Researcher: The site on the chemotaxis protein CheW mixes greasy side chains with charged ones and exposed backbone. How does a binder cover the first while satisfying the rest? Ours is a 91-residue minibinder.

Target: MSSTQSQPAGEFLTFTLGDEHYGVDILKVQEIRGYDAVTRVPDAPEYIKGVINLRGTIVPVIDLRLKLRLEARYDTFTVMIVLNVEDRVVGIVVDGVSDVVPLAQEQIRPTPGFGAAVDTRFISGIGTIDERMLILLDIETLLDSADLIGTAEVEAAA

Starting binder: ELDIDVRVRVDDDGVIRVTITIRSERGNRPLIVVRFDDDEEDDRREFEFALRDDDDDVIEVVVVIERKGGDITVRVYDDDDLVYEVRFNLQ

Predicted starting complex, target first:
């Protein structure tokens, strides 16, 4: 009897937005919590929900469902994923969190070069597991977007 | 009946990551991830989630993660009843 083994490229937190499944590198996840009311930020784009105070840190909150023009219902099952890369922090609101799955290097492919769609800015690649596809988030681009909004608001309030 | 899995990992930088998966047979599967970045002696985090059980009823689950020195304790409550407890010693 022989055994087959593949090395995972990483572990990914899977979640849903509408009918699609997404993934983010678990090493970038600081915590997952139930959604709570945010402090609205005037004049921000609608997908920038506002900010929360997370144990003394002001964290901008992005609702990608609004960016994707999906219905953004907030109920007892709505969750927020707090992402952290080198002390840059953003919360993203999602429809639900599913699992943590390993992906091998061979299961990750680059994003196809479809033009015109603004949504591809936040996508770093496509993961495949079994017969399902995961849209992998570009965490750096998400953080850059939140930093621009958060920096402007924090500087003005100070 | 809840199926609970707790994983504790220490990264190369000494960051402690606790991952808790809570499953019911039919409902949503809340996942909790918590980082402890430094050598804080005492820390307590509490998370509350709604789940759908096998009868599609909504139940309230509370997860308490407590760090005392080198120990991590995870407790899970279903409507105030302790239904799961595990302790890890991290040296």
């Amino acid at each position: 009897m022989s055994s087959t083994q593949s090395q995972p490229a990483g572990e990914f937190l899977t979640f849903t937005l509408g009918d699609e499944h997404y993934g983010v590198d678990i090493l970038k996840v600081q915590e997952i919590r139930g959604y709570d009311a945010v402090t609205r930020v005037p004049d921000a784009p609608e997908y920038i929900k506002g900010v929360i105070n997370l144990r003394g840190t002001i964290v901008p909150v992005i609702d990608l469902r609004l960016k994707l023009r999906l219905e953004a219902r907030y109920d007892t099952f709505t969750v927020m994923i707090v992402l952290n890369v080198e002390d840059r922090v953003v919360g993203i609101v999602v429809d639900g969190v599913s699992d943590v799955v390993p992906l091998a290097q061979e299961q990750i492919r680059p994003t196809p070069g479809f033009g015109a769609a603004v949504d591809t800015r936040f996508i770093s690649g496509i993961g495949t597991i079994d017969e399902r596809m995961l849209i992998l988030l570009d965490i750096e681009t998400l953080l850059d977007s939140a930093d621009l909004i958060g920096t402007a608001e924090v500087e003005a309030a100070a | 009946e809840l199926d609970i899995d707790v994983r504790v990992r220490v990264d190369d930088d000494g960051v402690i990551r606790v991952t808790i998966t809570i499953r019911s047979e039919r409902g949503n599967r809340p996942l909790i991830v918590v980082r402890f970045d430094d050598d804080e002696e005492d820390d307590r985090r509490e998370f509350e989630f709604a789940l759908r059980d096998d009868d599609d009823d909504v139940i309230e689950v509370v997860v308490v993660i407590e760090r005392k020195g080198g120990d991590i304790t995870v407790r899970v409550y279903d409507d105030d009843d302790l239904v799961y407890e595990v302790r890890f010693n991290l040296q």

Modeller: Each round tests that against the parent, the best design so far. Every structure and binding outcome here is a computer prediction, not a measurement.

Researcher: Rate R52Q as a modification to the binder.

Modeller: Harmful to predicted binding. Binder Arg52 lies against target Phe77, and with glutamine the binder has no reliable placement. A long, positive side chain may suit that aromatic ring.

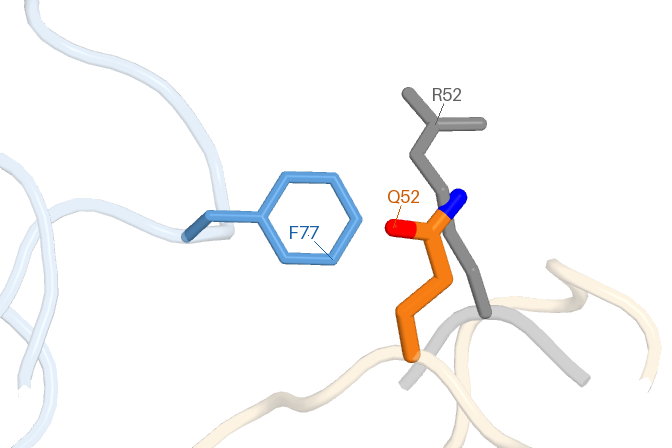
R52Q beside target Phe77, with the old side chain gray, the new one orange and target residues blue. Only one of the repeated predictions is pictured each time, with dashes for its possible hydrogen bonds; only those that persist from model to model count as bonds in the text.

Researcher: Is R17Q/R35Q/R45T stronger or weaker than the parent?

Modeller: Weaker, by prediction. Binder Arg17 hydrogen-bonds to the backbone of target Ile26, Leu27 and Val29, Arg35 rests on target Gln30, and Arg45 sits near the like-charged target Arg55. The variant's docking is uncertain. Losing those hydrogen bonds is a plausible cause, but it isn't isolated.

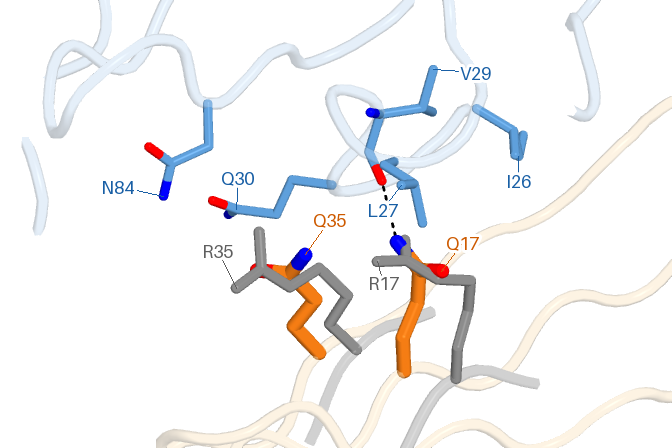
R17Q/R35Q near target Ile26, Leu27, Val29 and Gln30.

Researcher: Does R29K/V33M/F47I gain or lose affinity?

Modeller: It gains predicted affinity and becomes the parent. Binder Met33, in strand 3, keeps valine's contacts with target Ile26 and Val29 and adds a backbone hydrogen bond to target Ile32. Binder Ile47 still meets target Arg33, while Lys29 gives up the salt bridge to target Asp99. Better strand pairing may outweigh that loss.

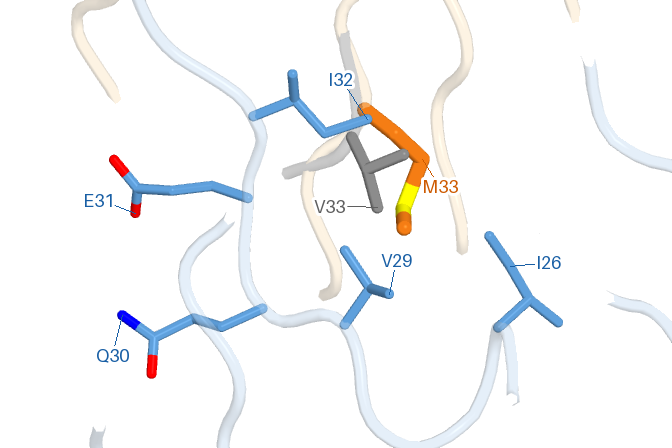
V33M with target Ile26, Val29 and Ile32.

Researcher: Is L31R a better binder than this parent?

Modeller: No, it's predicted to be far poorer. Binder Leu31 touches target Val97, and arginine leaves the complex ill-defined. This nonpolar patch probably cannot accommodate a charge.

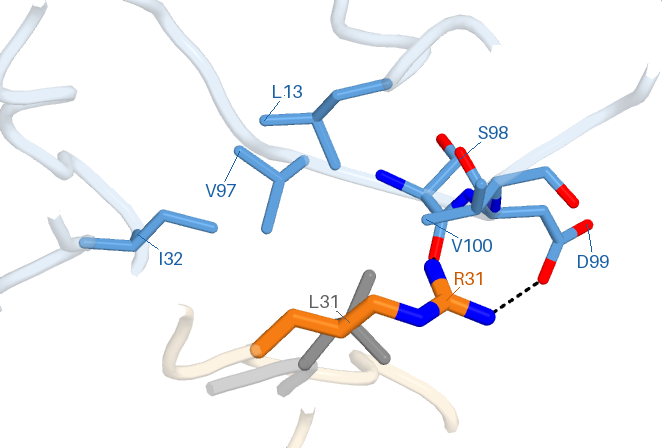
L31R near target Ile32, Val97 and Val100.

Researcher: Evaluate N28Y/M33I/A50V: better, worse or equivalent?

Modeller: Much worse in the model, with no dependable docking. Binder Asn28 has no lasting contact, but Met33 lies on target Ile26 and Val29, and Ala50 against target Thr76 and Phe77. Branched replacements could crowd either spot.

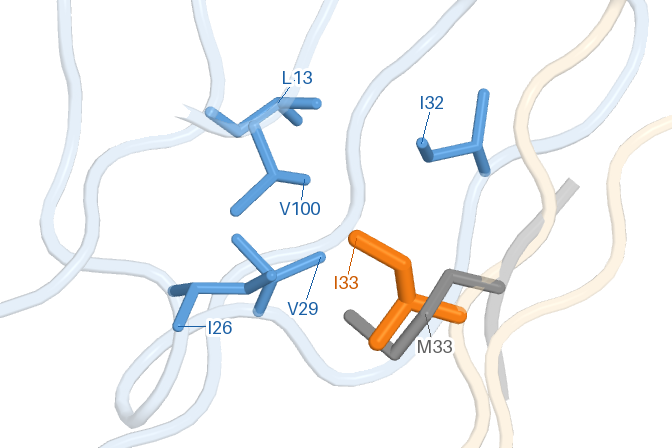
M33I near target Ile26, Val29 and Ile32.

Researcher: How would you rate V62T?

Modeller: Neutral, most likely, for predicted binding, so the parent stays. Neither valine nor threonine at this position in binder strand 5 engages the target steadily.

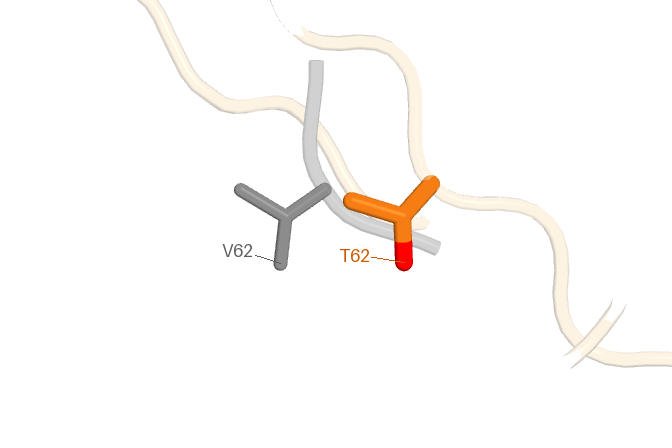
V62T, with no target residue close enough to draw.

Researcher: Stronger or weaker with L31I/M33L/R52E?

Modeller: Far weaker, as computed, and the binder's position becomes uncertain. The substituted residues normally meet target Val97, the Ile26 patch and Phe77. Reversing the charge at binder position 52 is suspect, given the glutamine result, but the others may contribute.

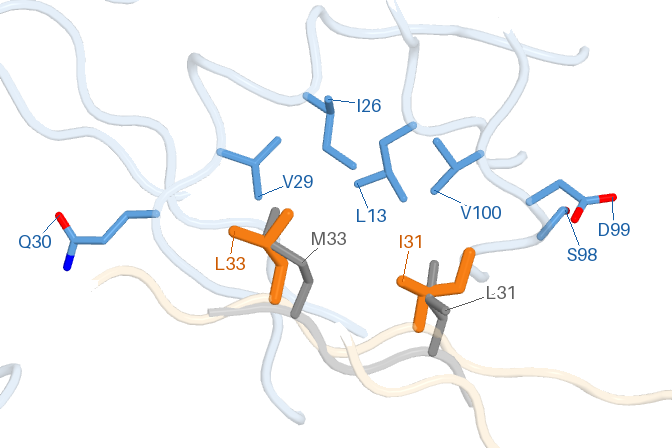
M33L/L31I near target Ile26, Val29 and Val100.

Researcher: Does affinity rise or fall with T19I/L31I/I32G?

Modeller: Predicted affinity rises, and all three carry forward. Binder Ile19 reaches target Val100, where threonine had no steady contact. Ile31 keeps target Val97 and adds Asp99, while binder Gly32 only grazes the target, as its predecessor did. Wider nonpolar coverage may help, and Ile31 is evidently tolerable in this company.

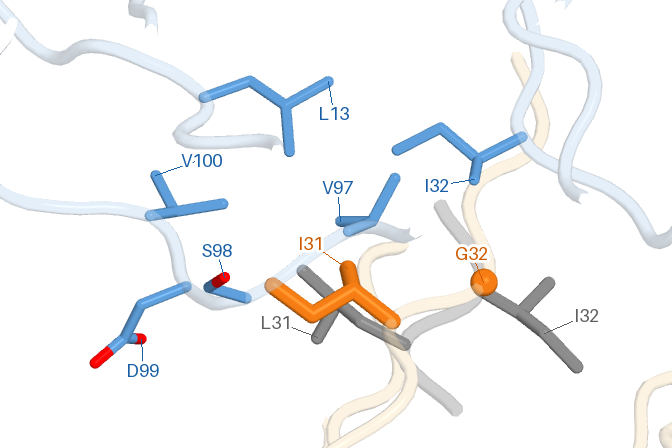
L31I/I32G near target Ile32, Val97, Asp99 and Val100.

Researcher: Does T21R improve on that parent?

Modeller: Yes, it's the better binder by prediction, and the new parent. Threonine in binder strand 2 makes no lasting contact. Arg21 forms a salt bridge with target Asp99 and hydrogen-bonds to the backbone of target Val100, so its reach and charge probably explain the gain.

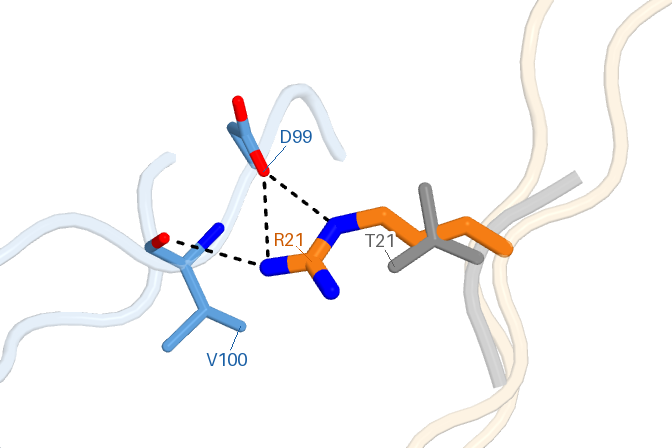
T21R with target Asp99 and Val100.

Researcher: Is R35A better, worse or equivalent?

Modeller: Better in the model, so it's kept. Like arginine, binder Ala35 touches target Gln30 and pairs with its backbone, while binder Ile19 loses target Val100. The contacts don't explain the gain, but the long side chain appears dispensable.

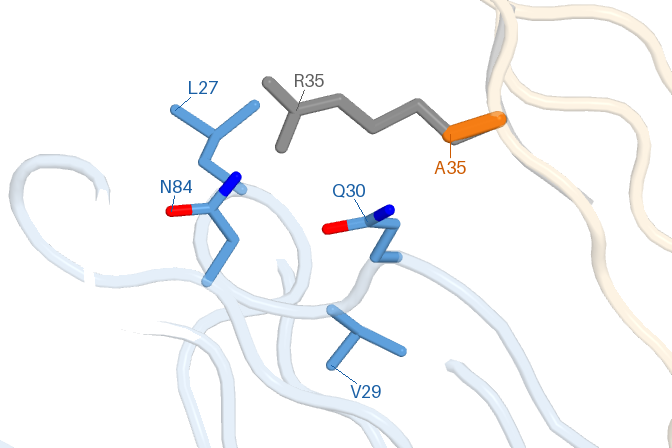
R35A near target Leu27, Val29 and Gln30.

Researcher: What's your rating of I31M/M33W/V58I?

Modeller: Very harmful to predicted binding, with no trustworthy arrangement left. In the parent, binder Ile31 meets target Val97 and Asp99, Val58 meets target Phe77, and Met33 fits against target Ile26, Val29, Gln30 and Ile32. Tryptophan may be too bulky there, though it isn't tested alone.

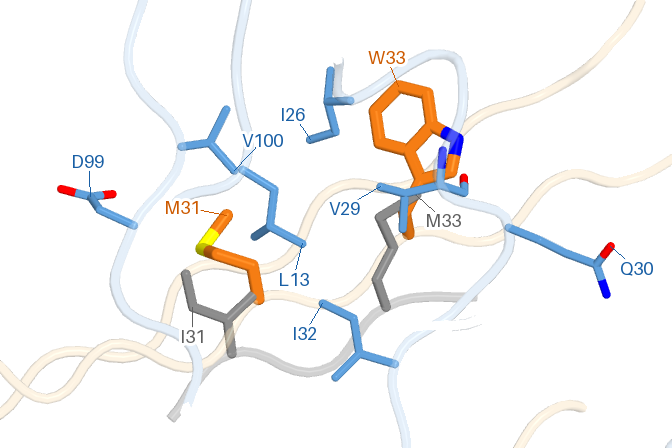
M33W/I31M near target Ile26, Val29, Ile32 and Val100.

Researcher: Which describes R21K/A50L/R52P, stronger or weaker?

Modeller: Weaker, as modelled. Binder Lys21 keeps the bridge to target Asp99 but drops the hydrogen bond to Val100. Pro52 still touches target Phe77, whereas Leu50 keeps only Thr76. Binder Ile47 also loses target Glu31, and Glu48 its backbone bond to target Gly34. Proline may distort strand 4.

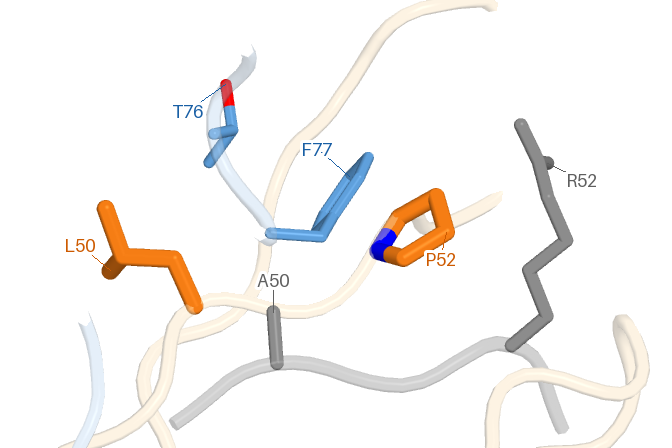
A50L/R52P beside target Thr76 and Phe77.

Researcher: Does G32L/R45L/L51P gain affinity or lose it?

Modeller: It loses a great deal of predicted affinity and has no settled placement. Binder Gly32 and Leu51 only brush the target, and Arg45 lies against target Arg55. Leucine removes that like-charge pairing, but proline in a strand or bulk at position 32 could outweigh any relief.

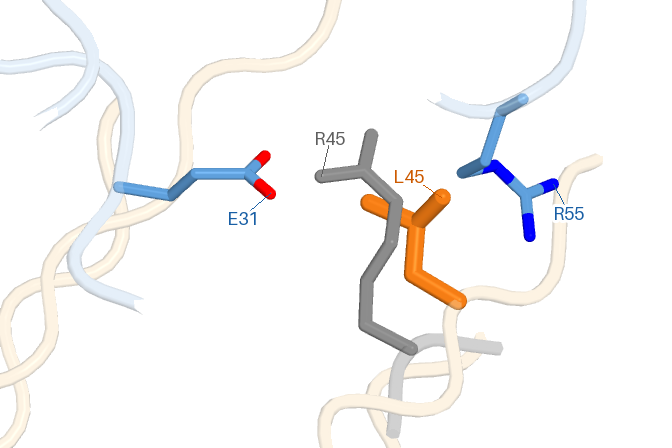
R45L near target Glu31 and Arg55.

Researcher: Is I31M/F49T/A50I better than the parent?

Modeller: No, it's computed to be much poorer. Binder Met31 adds target Ile32 and Val100, but Thr49 loses a faint touch on target Gly34, and Ile50 loses target Thr76. Binder Ile47 leaves target Glu31, and Val58 leaves target Phe77. Extra contact in one place apparently cannot offset a loosened strand 4.

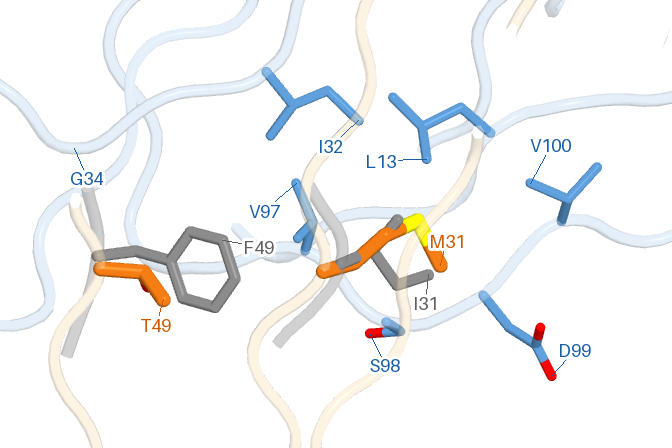
I31M/F49T near target Ile32, Gly34, Val97 and Val100.

Researcher: Evaluate N28M/R45H/E48M.

Modeller: A far worse binder, by prediction. Binder His45 replaces the like-charge pairing with a hydrogen bond to target Arg55, and Met48 keeps the backbone bond to target Gly34. But Met28 loses asparagine's contact with target Phe77, and binder Arg17, Ile31 and Ile47 lose target Val29, Val97 and Glu31, respectively. The whole interface may have shifted.

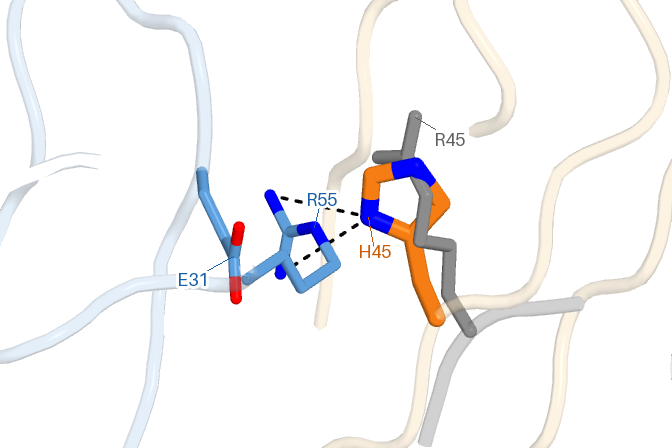
R45H near target Glu31 and Arg55.

Researcher: Rate E60R for me.

Modeller: Predicted to be neutral, so it isn't kept. Binder Glu60 just skims target Thr76, and arginine finds no steady partner. Charge seems to matter little here.

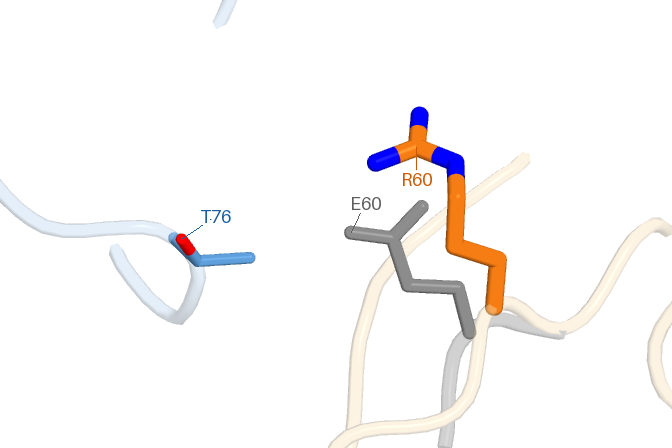
E60R near target Thr76.

Researcher: Is R7E/R9M/L51A stronger or weaker?

Modeller: Stronger in the model, and it becomes the parent. Binder Met9 rests against target Glu11 in place of arginine's salt bridge. Position 7 stays out of steady contact, and Ala51 brushes target Phe77 as leucine did. These contacts offer no clear reason for the gain.

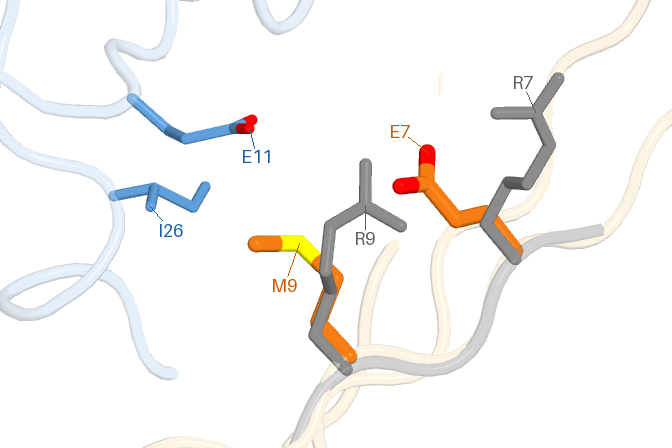
R9M/R7E near target Glu11 and Ile26.

Researcher: Does R52K gain or lose affinity?

Modeller: Neither; predicted affinity is about unchanged, and the parent stands. Binder Lys52 lies against target Phe77 as arginine does, consistent with a preference for a long, positive side chain.

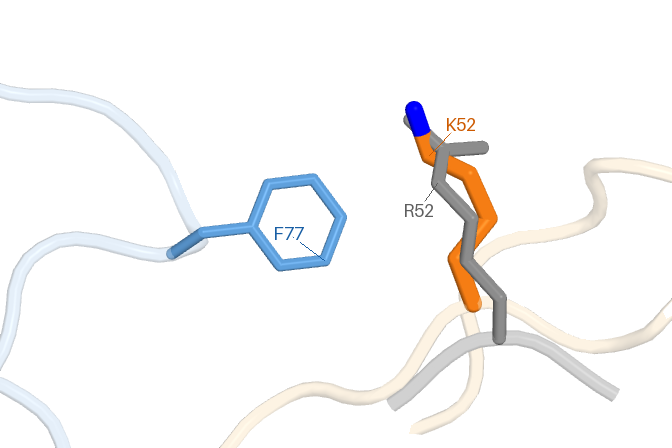
R52K beside target Phe77.

Researcher: Which design is best overall?

Modeller: The parent from round 17, carrying R7E/R9M/T19I/T21R/R29K/L31I/I32G/V33M/R35A/F47I/L51A. It is predicted to bind far better than the start, with a confidently modelled interface.

Final binder: ELDIDVEVMVDDDGVIRVIIRIRSERGNKPIGMVAFDDDEEDDRREIEFAARDDDDDVIEVVVVIERKGGDITVRVYDDDDLVYEVRFNLQ

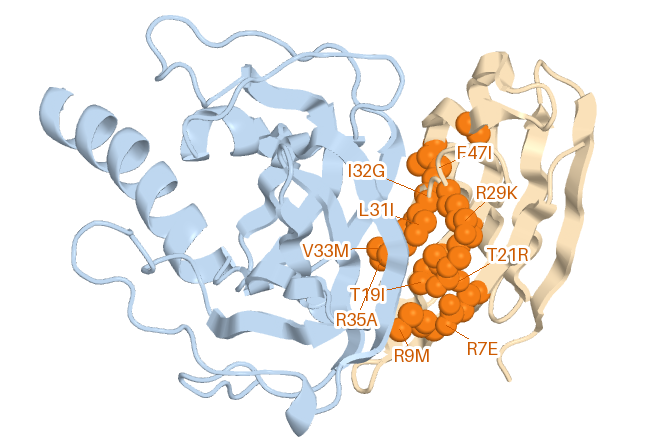
The final complex, target pale blue and binder pale orange, with side chains that differ from the start as orange spheres.

Researcher: So what does this target want from a binder?

Modeller: The predictions favor backbone pairing, from binder positions 33, 35 and 48 to target Ile32, Gln30 and Gly34, flanked by moderately sized nonpolar side chains. On the binder, that means isoleucine or leucine at 31 by target Val97, methionine at 33 by target Ile26 and Val29, and alanine at 35. They also favor binder arginine at 21 for target Asp99, and arginine or lysine at 52 for target Phe77. Keeping binder Arg17 on the backbone around target Leu27, and Ala50 small, looks prudent, though only combined substitutions support this.

They argue against arginine at binder position 31 and glutamine at 52. With less certainty, avoid tryptophan at 33, larger residues at 50 and proline in strand 4. Removing the like-charge pairing at binder position 45 never gives a predicted gain in the combinations tried.